Researcher: The target is a putative restriction endonuclease domain-containing protein from Microlunatus phosphovorus.

Target sequence: MMGDMAVEALVRRPATWDEYQALGEDVRAEYIDGEIVMTPFPTIGHQRASRRLANLLESVLPEGFDVVEACGWKPGKDEFGPDVMVFPLAEATSDVRFTGTPVLCIEVVSGNRGNDYVTKVAKYAMAGLVHYWILDPAGTLDVLTLDETGHYRLETEVLVDKPQDVSFGIAEVHIDLAIILR

Starting minibinder: MLEVEFDEEGVRVRLDLDPNKSLQYYDIDDDYYVYALKLGGKYSIGLVDKRDARVVKVKEVEAER

Here is the predicted structure of the unmutated complex.
Amino acid sequence: MMGDMAVEALVRRPATWDEYQALGEDVRAEYIDGEIVMTPFPTIGHQRASRRLANLLESVLPEGFDVVEACGWKPGKDEFGPDVMVFPLAEATSDVRFTGTPVLCIEVVSGNRGNDYVTKVAKYAMAGLVHYWILDPAGTLDVLTLDETGHYRLETEVLVDKPQDVSFGIAEVHIDLAIILR
Amino acid sequence: MLEVEFDEEGVRVRLDLDPNKSLQYYDIDDDYYVYALKLGGKYSIGLVDKRDARVVKVKEVEAER
Repeated sequence: MMGDMAVEALVRRPATWDEYQALGEDVRAEYIDGEIVMTPFPTIGHQRASRRLANLLESVLPEGFDVVEACGWKPGKDEFGPDVMVFPLAEATSDVRFTGTPVLCIEVVSGNRGNDYVTKVAKYAMAGLVHYWILDPAGTLDVLTLDETGHYRLETEVLVDKPQDVSFGIAEVHIDLAIILR
Repeated sequence: MLEVEFDEEGVRVRLDLDPNKSLQYYDIDDDYYVYALKLGGKYSIGLVDKRDARVVKVKEVEAER
């Protein structure tokens, strides 16, 4: 019982924005719907895949764009921490968090129940994010694109044994999940 | 055919989930929509408050194989 209560209190709790900001730079957390949402430590595989995706994206970015990992994105009242974020440098007005509109955010699925990548299908669409990718370390990359109705549609699904070229608006990148998930 | 109830919100929906689509949407009323995301052999079915994109509830069901 005590372990369940402690885990729940660490995972998600009501808080003010100021309380969230007081957590410090070394805490992995998001601020969603008036709550601090704690994220478990990422596995080695999670961190490796995130880094490989970020490096790959960096290699194809045109001038004026950048890619970062685990950076705060605050489009409104919520602050998200996408695993990978591609963004225009012209909209980067703070070193602490990005408050513009990213080109692409990527979430890498973790074993965390309640799965923030699921809720982000709605949240990211409302915030106007055009390109949203969900990487499942089990071997899929779901490429979601915002349509004219304000909802995501699945553009394509990349499989481990079927590399393909994927566009994210400003560039195209060749995704080989066998390499990304090695 | 899957029937899903969100009792506290007073929402009941029948979902004809297409097994060939990973993401499907069901408009409920002025306040809510529902989406179903298929990943890893499961459907995650989210009830969304349209005003702020708040996912009020998520239900998971196994996808048939």

Modeller: Every structure and binding effect discussed here is computed, not measured.

Researcher: If the binder takes valine in place of Tyr33 and isoleucine in place of Val58, is that worth keeping?

Modeller: No, predicted binding declines sharply. In the starting design, Tyr33 rests against target His151 and Val58 against target Val118. The mutant cannot be placed reliably on the target, so there are no new contacts to interpret, and neither change can be blamed alone.

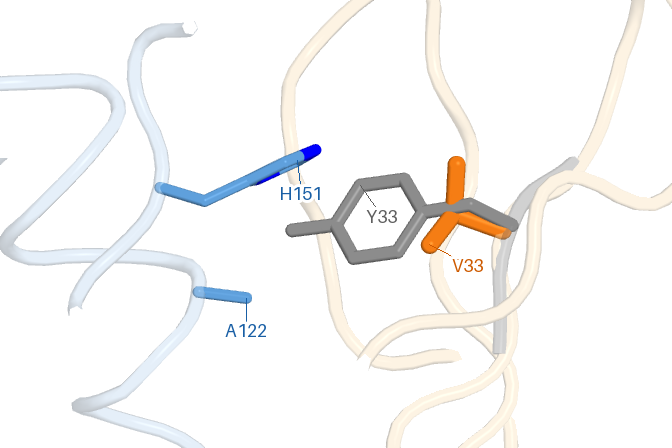
Valine in place of Tyr33, overlaid on the earlier pose near target Ala122 and His151, with the old side chain gray, the new one orange and target residues blue. Only one of the repeated predictions is pictured each time, with dashes for its possible hydrogen bonds; a bond that most other predictions lack is treated as absent in the text.

Researcher: Is the mutant with histidine in place of Tyr33 and phenylalanine in place of Tyr35 a stronger binder?

Modeller: No, it is predicted to bind about as well. His33 still meets target His151. Phe35 retains the packing against target Val118 and Val121 but, lacking a hydroxyl, loses the hydrogen bond to the Val118 backbone. That bond seems dispensable. The starting design remains the incumbent.

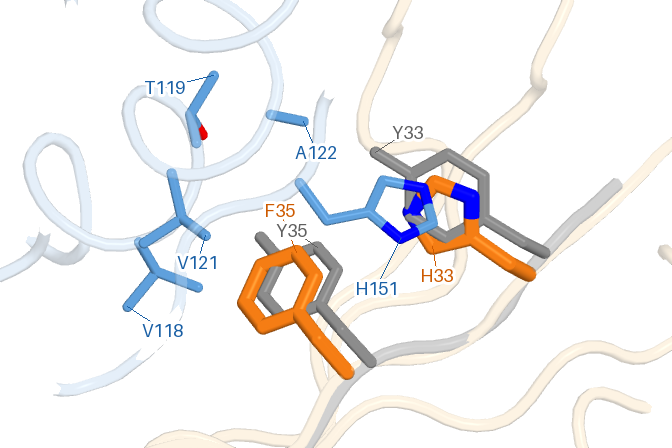
Phenylalanine in place of Tyr35 and histidine in place of Tyr33, with target Val118, Val121 and His151.

Researcher: What do phenylalanine in place of Ser22 and leucine in place of Ala53 do to affinity?

Modeller: They greatly reduce predicted affinity, and no dependable binding arrangement emerges. Ser22, in a binder loop, only grazes target Leu154 and Glu157, while Ala53 nestles against target Ala122, Lys123 and Met126. Both replacements add bulk, so either might crowd the interface.

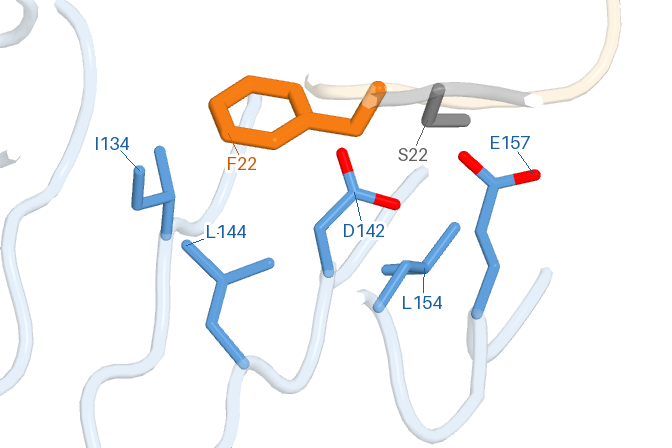
Phenylalanine in place of Ser22, near target Asp142, Leu154 and Glu157.

Researcher: Would glutamate in place of Ala53, with histidine in place of Arg54, be worth adopting?

Modeller: No, modelled binding falls steeply, leaving the mutant's position uncertain. Glutamate brings size and charge where alanine's methyl group fits against the target, and histidine replaces an arginine lying against the target's acidic Asp33. Either could plausibly be costly.

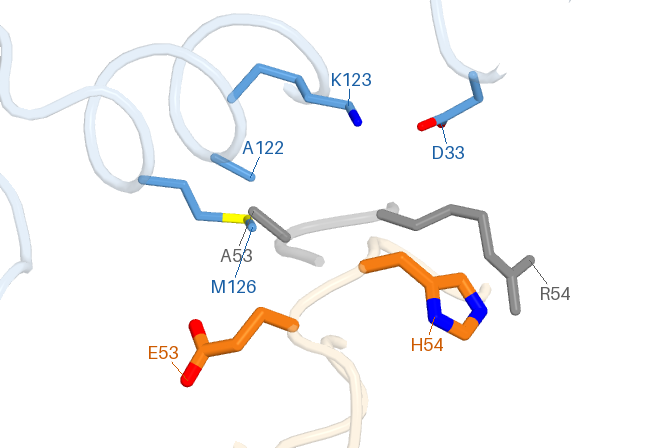
Glutamate in place of Ala53 and histidine in place of Arg54, with target Asp33, Ala122, Lys123 and Met126.

Researcher: Does isoleucine in place of Leu23, with serine in place of Tyr33, make a stronger binder?

Modeller: Yes, much stronger in the prediction, and this mutant becomes the incumbent. On the binder's third strand, Ile23 keeps leucine's contacts with target Val121, Leu144 and Tyr152 and adds Arg153 and Leu154. Ser33 gives up tyrosine's contact with target His151. Binder Tyr25 now hydrogen bonds to that histidine, and binder Ser22 to target Asp142, though binder Tyr25 and Tyr35 lose their bonds to the target backbone. Isoleucine's branching may suit this largely hydrophobic patch, and serine may make room, but this pair does not separate their effects.

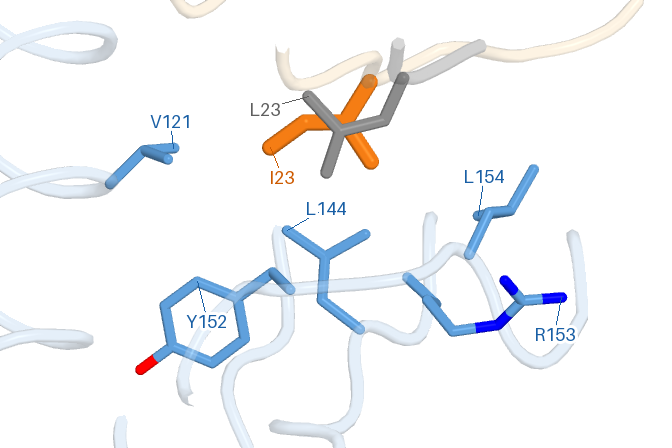
Isoleucine in place of Leu23, among target Val121, Leu144, Tyr152, Arg153 and Leu154.

Researcher: On that incumbent, what does phenylalanine in place of Arg54 do to affinity?

Modeller: It reduces computed affinity severely. Arg54, on the sixth strand, lies against target Asp33, whereas the mutant has no trustworthy placement. A nonpolar ring is probably a poor substitute for a positive side chain beside a carboxylate.

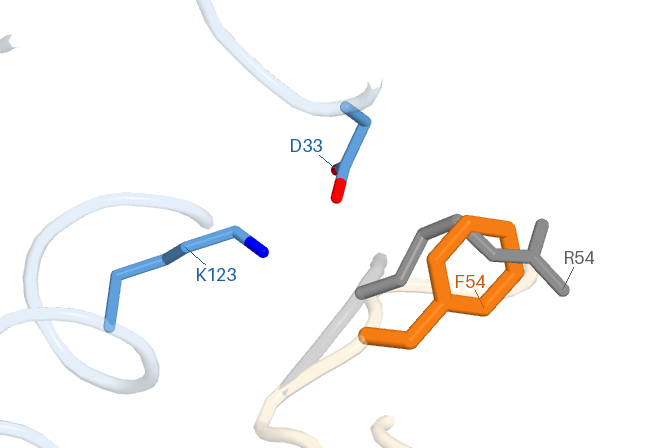
Phenylalanine in place of Arg54, near target Asp33 and Lys123.

Researcher: Are glutamate in place of Tyr35 and threonine in place of Val55 worth keeping?

Modeller: Not especially; predicted binding barely changes, so the incumbent stays. Glu35 holds on to target Val121 but loses Ala122, and Thr55 holds on to target Thr119 but loses Val118. Binder Ser44 and Val58 pick up contacts with that valine, which may compensate.

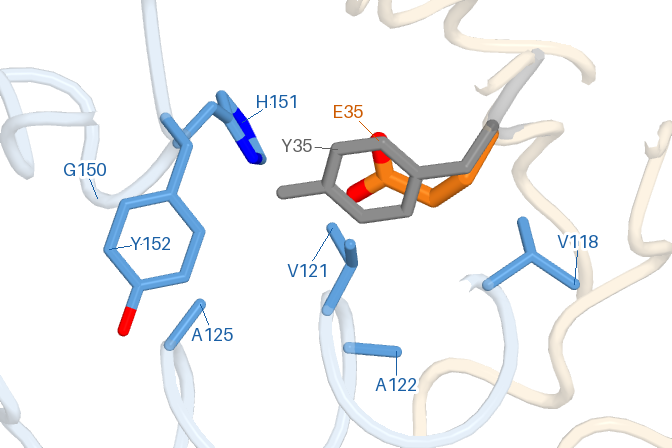
Glutamate in place of Tyr35, near target Val118, Val121, Ala122 and His151.

Researcher: Is the binder stronger with methionine in place of Val48?

Modeller: No, it is expected to be far weaker. Val48, on the fifth strand, sits against Ala122 in a target helix. With methionine no convincing complex forms, suggesting too little space there for a long side chain.

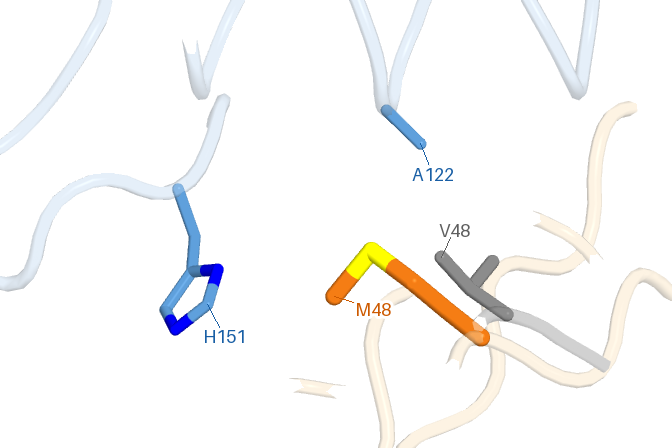
Methionine in place of Val48, near target Ala122 and His151.

Researcher: How does alanine in place of Arg54 affect affinity?

Modeller: It lowers predicted affinity greatly. Where arginine presses against target Asp33, alanine only brushes Asp33 and Met126. New contacts from binder Leu39 to target Gly111 and Asp136 do not make up for it. Since phenylalanine also fares badly, arginine's reach, charge or both probably matter.

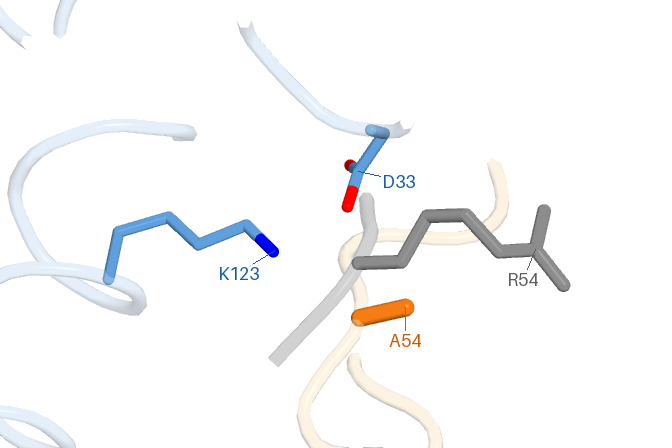
Alanine in place of Arg54, near target Asp33 and Lys123.

Researcher: Would it pay to adopt aspartate in place of Ile23 and valine in place of Leu39?

Modeller: No, computed binding drops a long way. Of isoleucine's broad patch on the target, Asp23 keeps only Leu144. The shorter Val39 still reaches target Val109 but loses Tyr117. Lost hydrophobic packing and a charge in nonpolar surroundings are the likely costs, though each change's share is unknown.

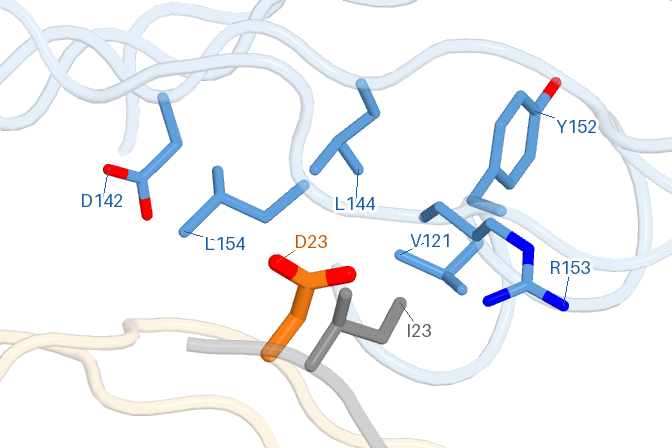
Aspartate in place of Ile23, among target Val121, Asp142, Leu144, Tyr152 and Leu154.

Researcher: Does the mutant with leucine in place of both Ala53 and Val55 bind more strongly?

Modeller: No, it is modelled as much weaker. Alanine's close fit against target Ala122, Lys123 and Met126 gives way to glancing contacts. Leu55 keeps target Thr119 and trades Val118 for Ala122, which binder Tyr35 and Val48 both lose. The larger side chains may prop the sheet away from the helix, despite new hydrogen bonds from binder Ser44 to target Gly114 and Asn115.

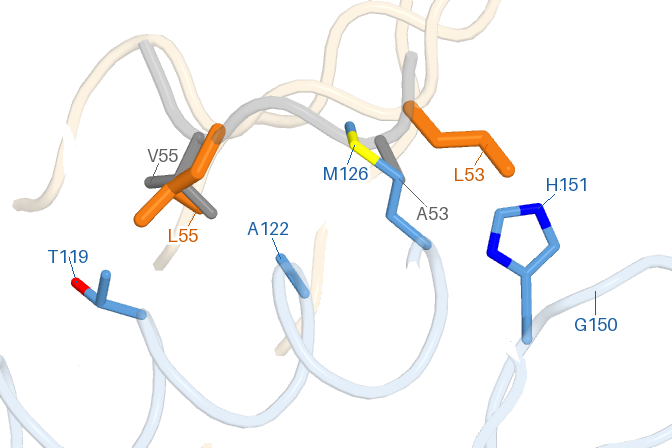
Leucine in place of Ala53 and Val55, with the old binder overlaid on the new pose near target Thr119, Ala122 and Met126.

Researcher: What does asparagine in place of Asp52 do to affinity?

Modeller: It cuts predicted affinity sharply. Asp52, in a binder loop, sits near the like-charged target Asp33, so neutralising it might look helpful. But its backbone hydrogen bonds to target Lys123, and Asn52 makes no lasting contact. The binder shifts, and its Val48 and Ala53 lose target Ala122. The contacts do not reveal why it moves.

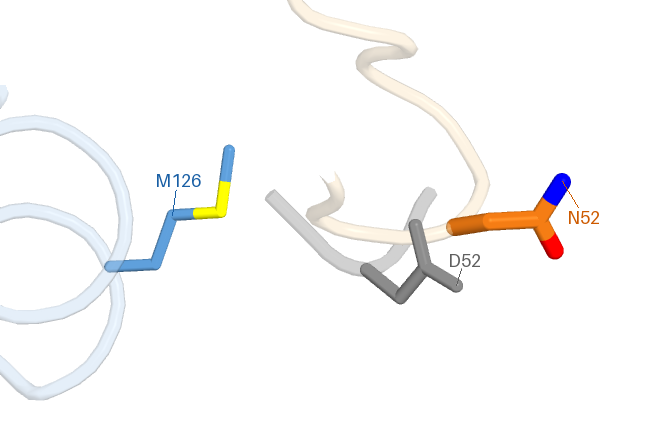
Asparagine in place of Asp52, with target Met126.

Researcher: If alanine is adopted in place of Gly46, is it worth keeping?

Modeller: Yes, predicted binding improves, making this the incumbent. Gly46, on the fifth strand, hardly reaches target Val118; alanine's methyl group settles against it, apparently filling a small gap. Binder Ser44 also gains that valine, and binder Leu39 swaps target Val109 for Ile134. The hydrogen bond to target His151 passes from binder Tyr25 to Tyr35, while binder Ser22 loses its bond to target Asp142.

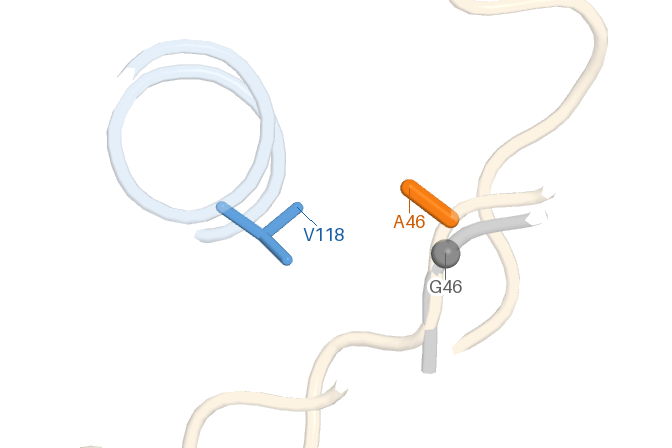
Alanine in place of Gly46, beside target Val118.

Researcher: Do arginine in place of Glu8 and isoleucine in place of Val48 strengthen that incumbent?

Modeller: No, the mutant is predicted to be weaker. Binder position 8 has no consistent target contact either way. Ile48 still meets target Ala122, but binder Ile23 loses target Tyr152 and binder Leu37 loses target Val121. Extra bulk at 48 may disturb the fit, as methionine suggests, although the charge reversal could contribute.

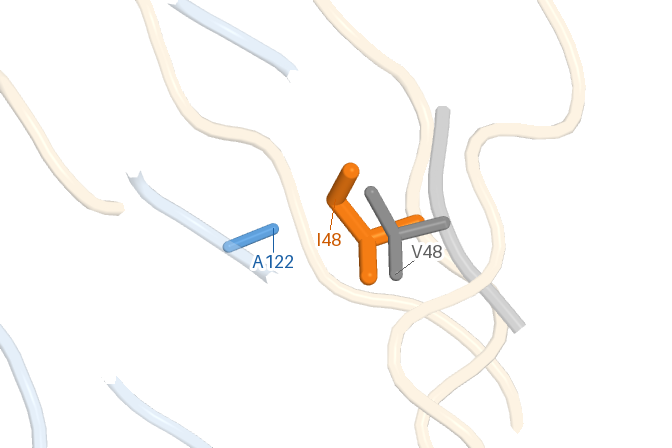
Isoleucine in place of Val48, beside target Ala122.

Researcher: What happens to affinity with lysine in place of Glu60?

Modeller: Computed affinity stays about level, so the change is not carried forward. Glu60 only skims target Gly114, whereas lysine forms a salt bridge with target Asp116. Binder Val58 meanwhile loses target Asn115. That loss, or competition from water, may cancel the bridge's benefit.

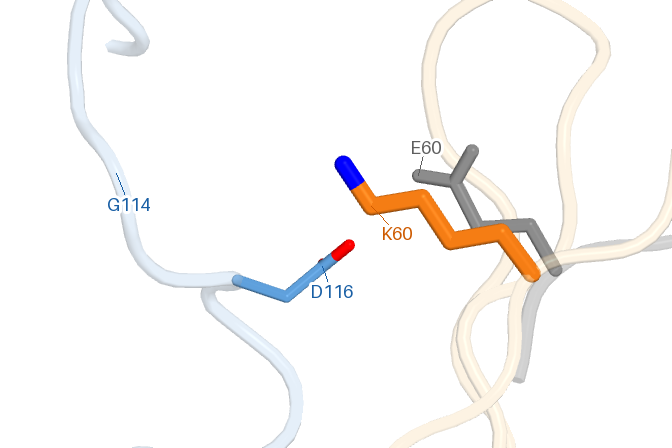
Lysine in place of Glu60, near target Gly114 and Asp116.

Researcher: Are isoleucine in place of Val58 and proline in place of Glu62 worth adopting?

Modeller: No, modelled binding declines. Like valine, Ile58 touches target Asn115 and Val118, and neither residue at 62 engages the target steadily. Elsewhere some contacts appear, but the losses include binder Ala53's backbone hydrogen bond to target Lys123. Proline may distort the sixth strand, or isoleucine may crowd it.

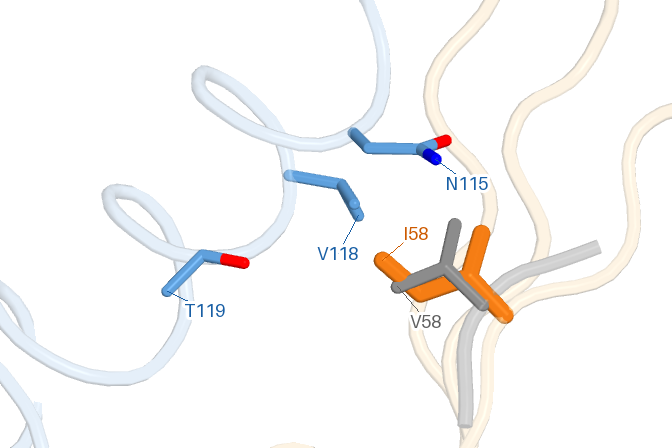
Isoleucine in place of Val58, near target Asn115, Val118 and Thr119.

Researcher: Is binding stronger with leucine back in place of Ile23 and tyrosine back in place of Ser33?

Modeller: No, it is predicted to be weaker. Leu23 keeps target Val121, Leu144 and Tyr152 but drops Arg153 and Leu154. Unlike serine, Tyr33 leans on target Ala122 and His151, while binder Leu37 loses target Val121 and binder Leu39 loses target Ile134. The isoleucine and serine pairing still appears preferable with Ala46 present.

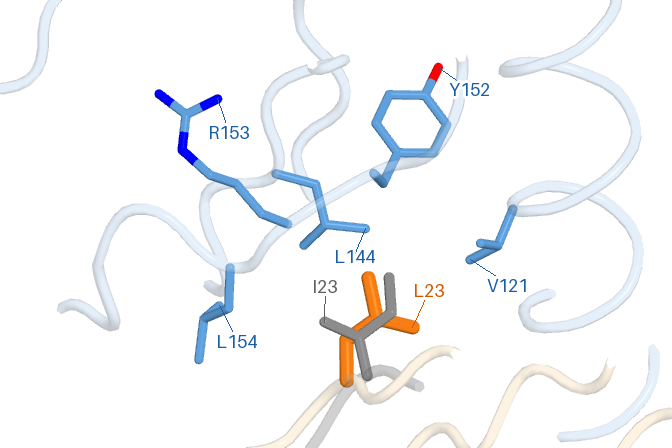
Leucine in place of Ile23, among target Val121, Leu144, Tyr152, Arg153 and Leu154.

Researcher: What does tyrosine in place of Ser33 do to affinity by itself?

Modeller: It reduces predicted affinity. Tyrosine gains a contact with target His151 that serine lacks, but binder Ile23 loses target Leu144, and binder Leu37 and Leu39 lose target Ile134. Binder Asp52 also comes close to the like charge of target Asp33. Serine therefore helps in its own right, perhaps by letting the rest of the sheet settle better.

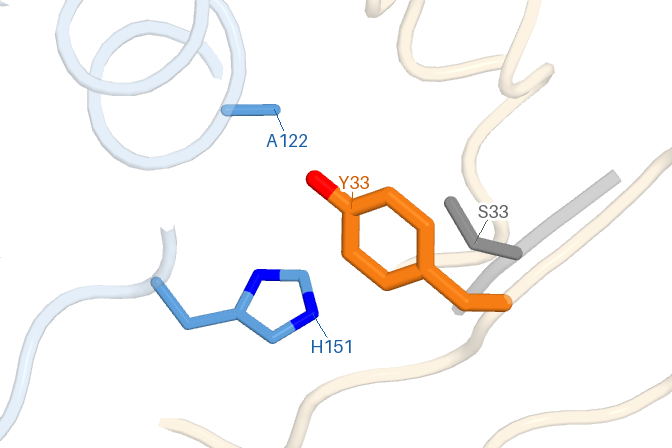
Tyrosine in place of Ser33, near target Ala122 and His151.

Researcher: Which design is best overall?

Modeller: The one with isoleucine in place of Leu23, serine in place of Tyr33 and alanine in place of Gly46. It is predicted to bind far better than the start, with a confidently modelled interface.

Its sequence: MLEVEFDEEGVRVRLDLDPNKSIQYYDIDDDYSVYALKLGGKYSIALVDKRDARVVKVKEVEAER

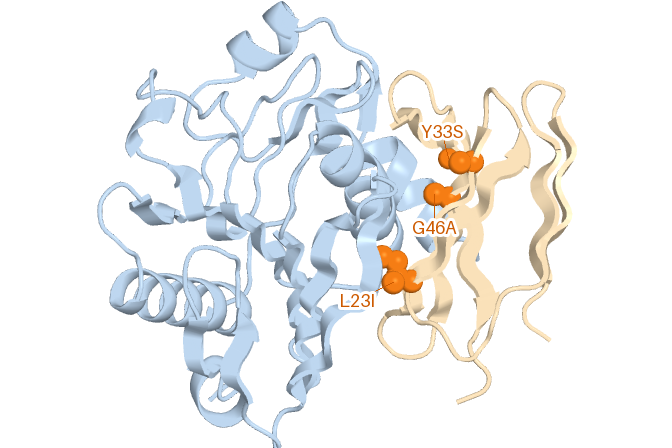
The whole final complex, with the target pale blue, the binder pale orange and the side chains that differ from the start as orange spheres.

Researcher: What does this target want from a binder?

Modeller: The predictions favor a closely fitting, largely hydrophobic sheet face. Binder Ile23 covers the target patch around Val121, Leu144 and Tyr152, and binder Leu37 and Leu39 cover target Tyr117 and Ile134. Binder Tyr25 and Tyr35 engage target His151, though position 35 accepts other side chains in paired changes.

Against the target helix they favor compact residues: alanine at binder 46 and 53, and valine at 48 and 58. They also favor serine over tyrosine at binder 33, aspartate at 52, and arginine at 54 beside target Asp33.

They argue against replacing binder Asp52 or Arg54 and against a long side chain at 48. Less certainly, because those changes come in pairs, they disfavor bulk at 53 and a negative charge at 23. An added contact, even a salt bridge, need not improve predicted binding, so judge it alongside the packing lost elsewhere.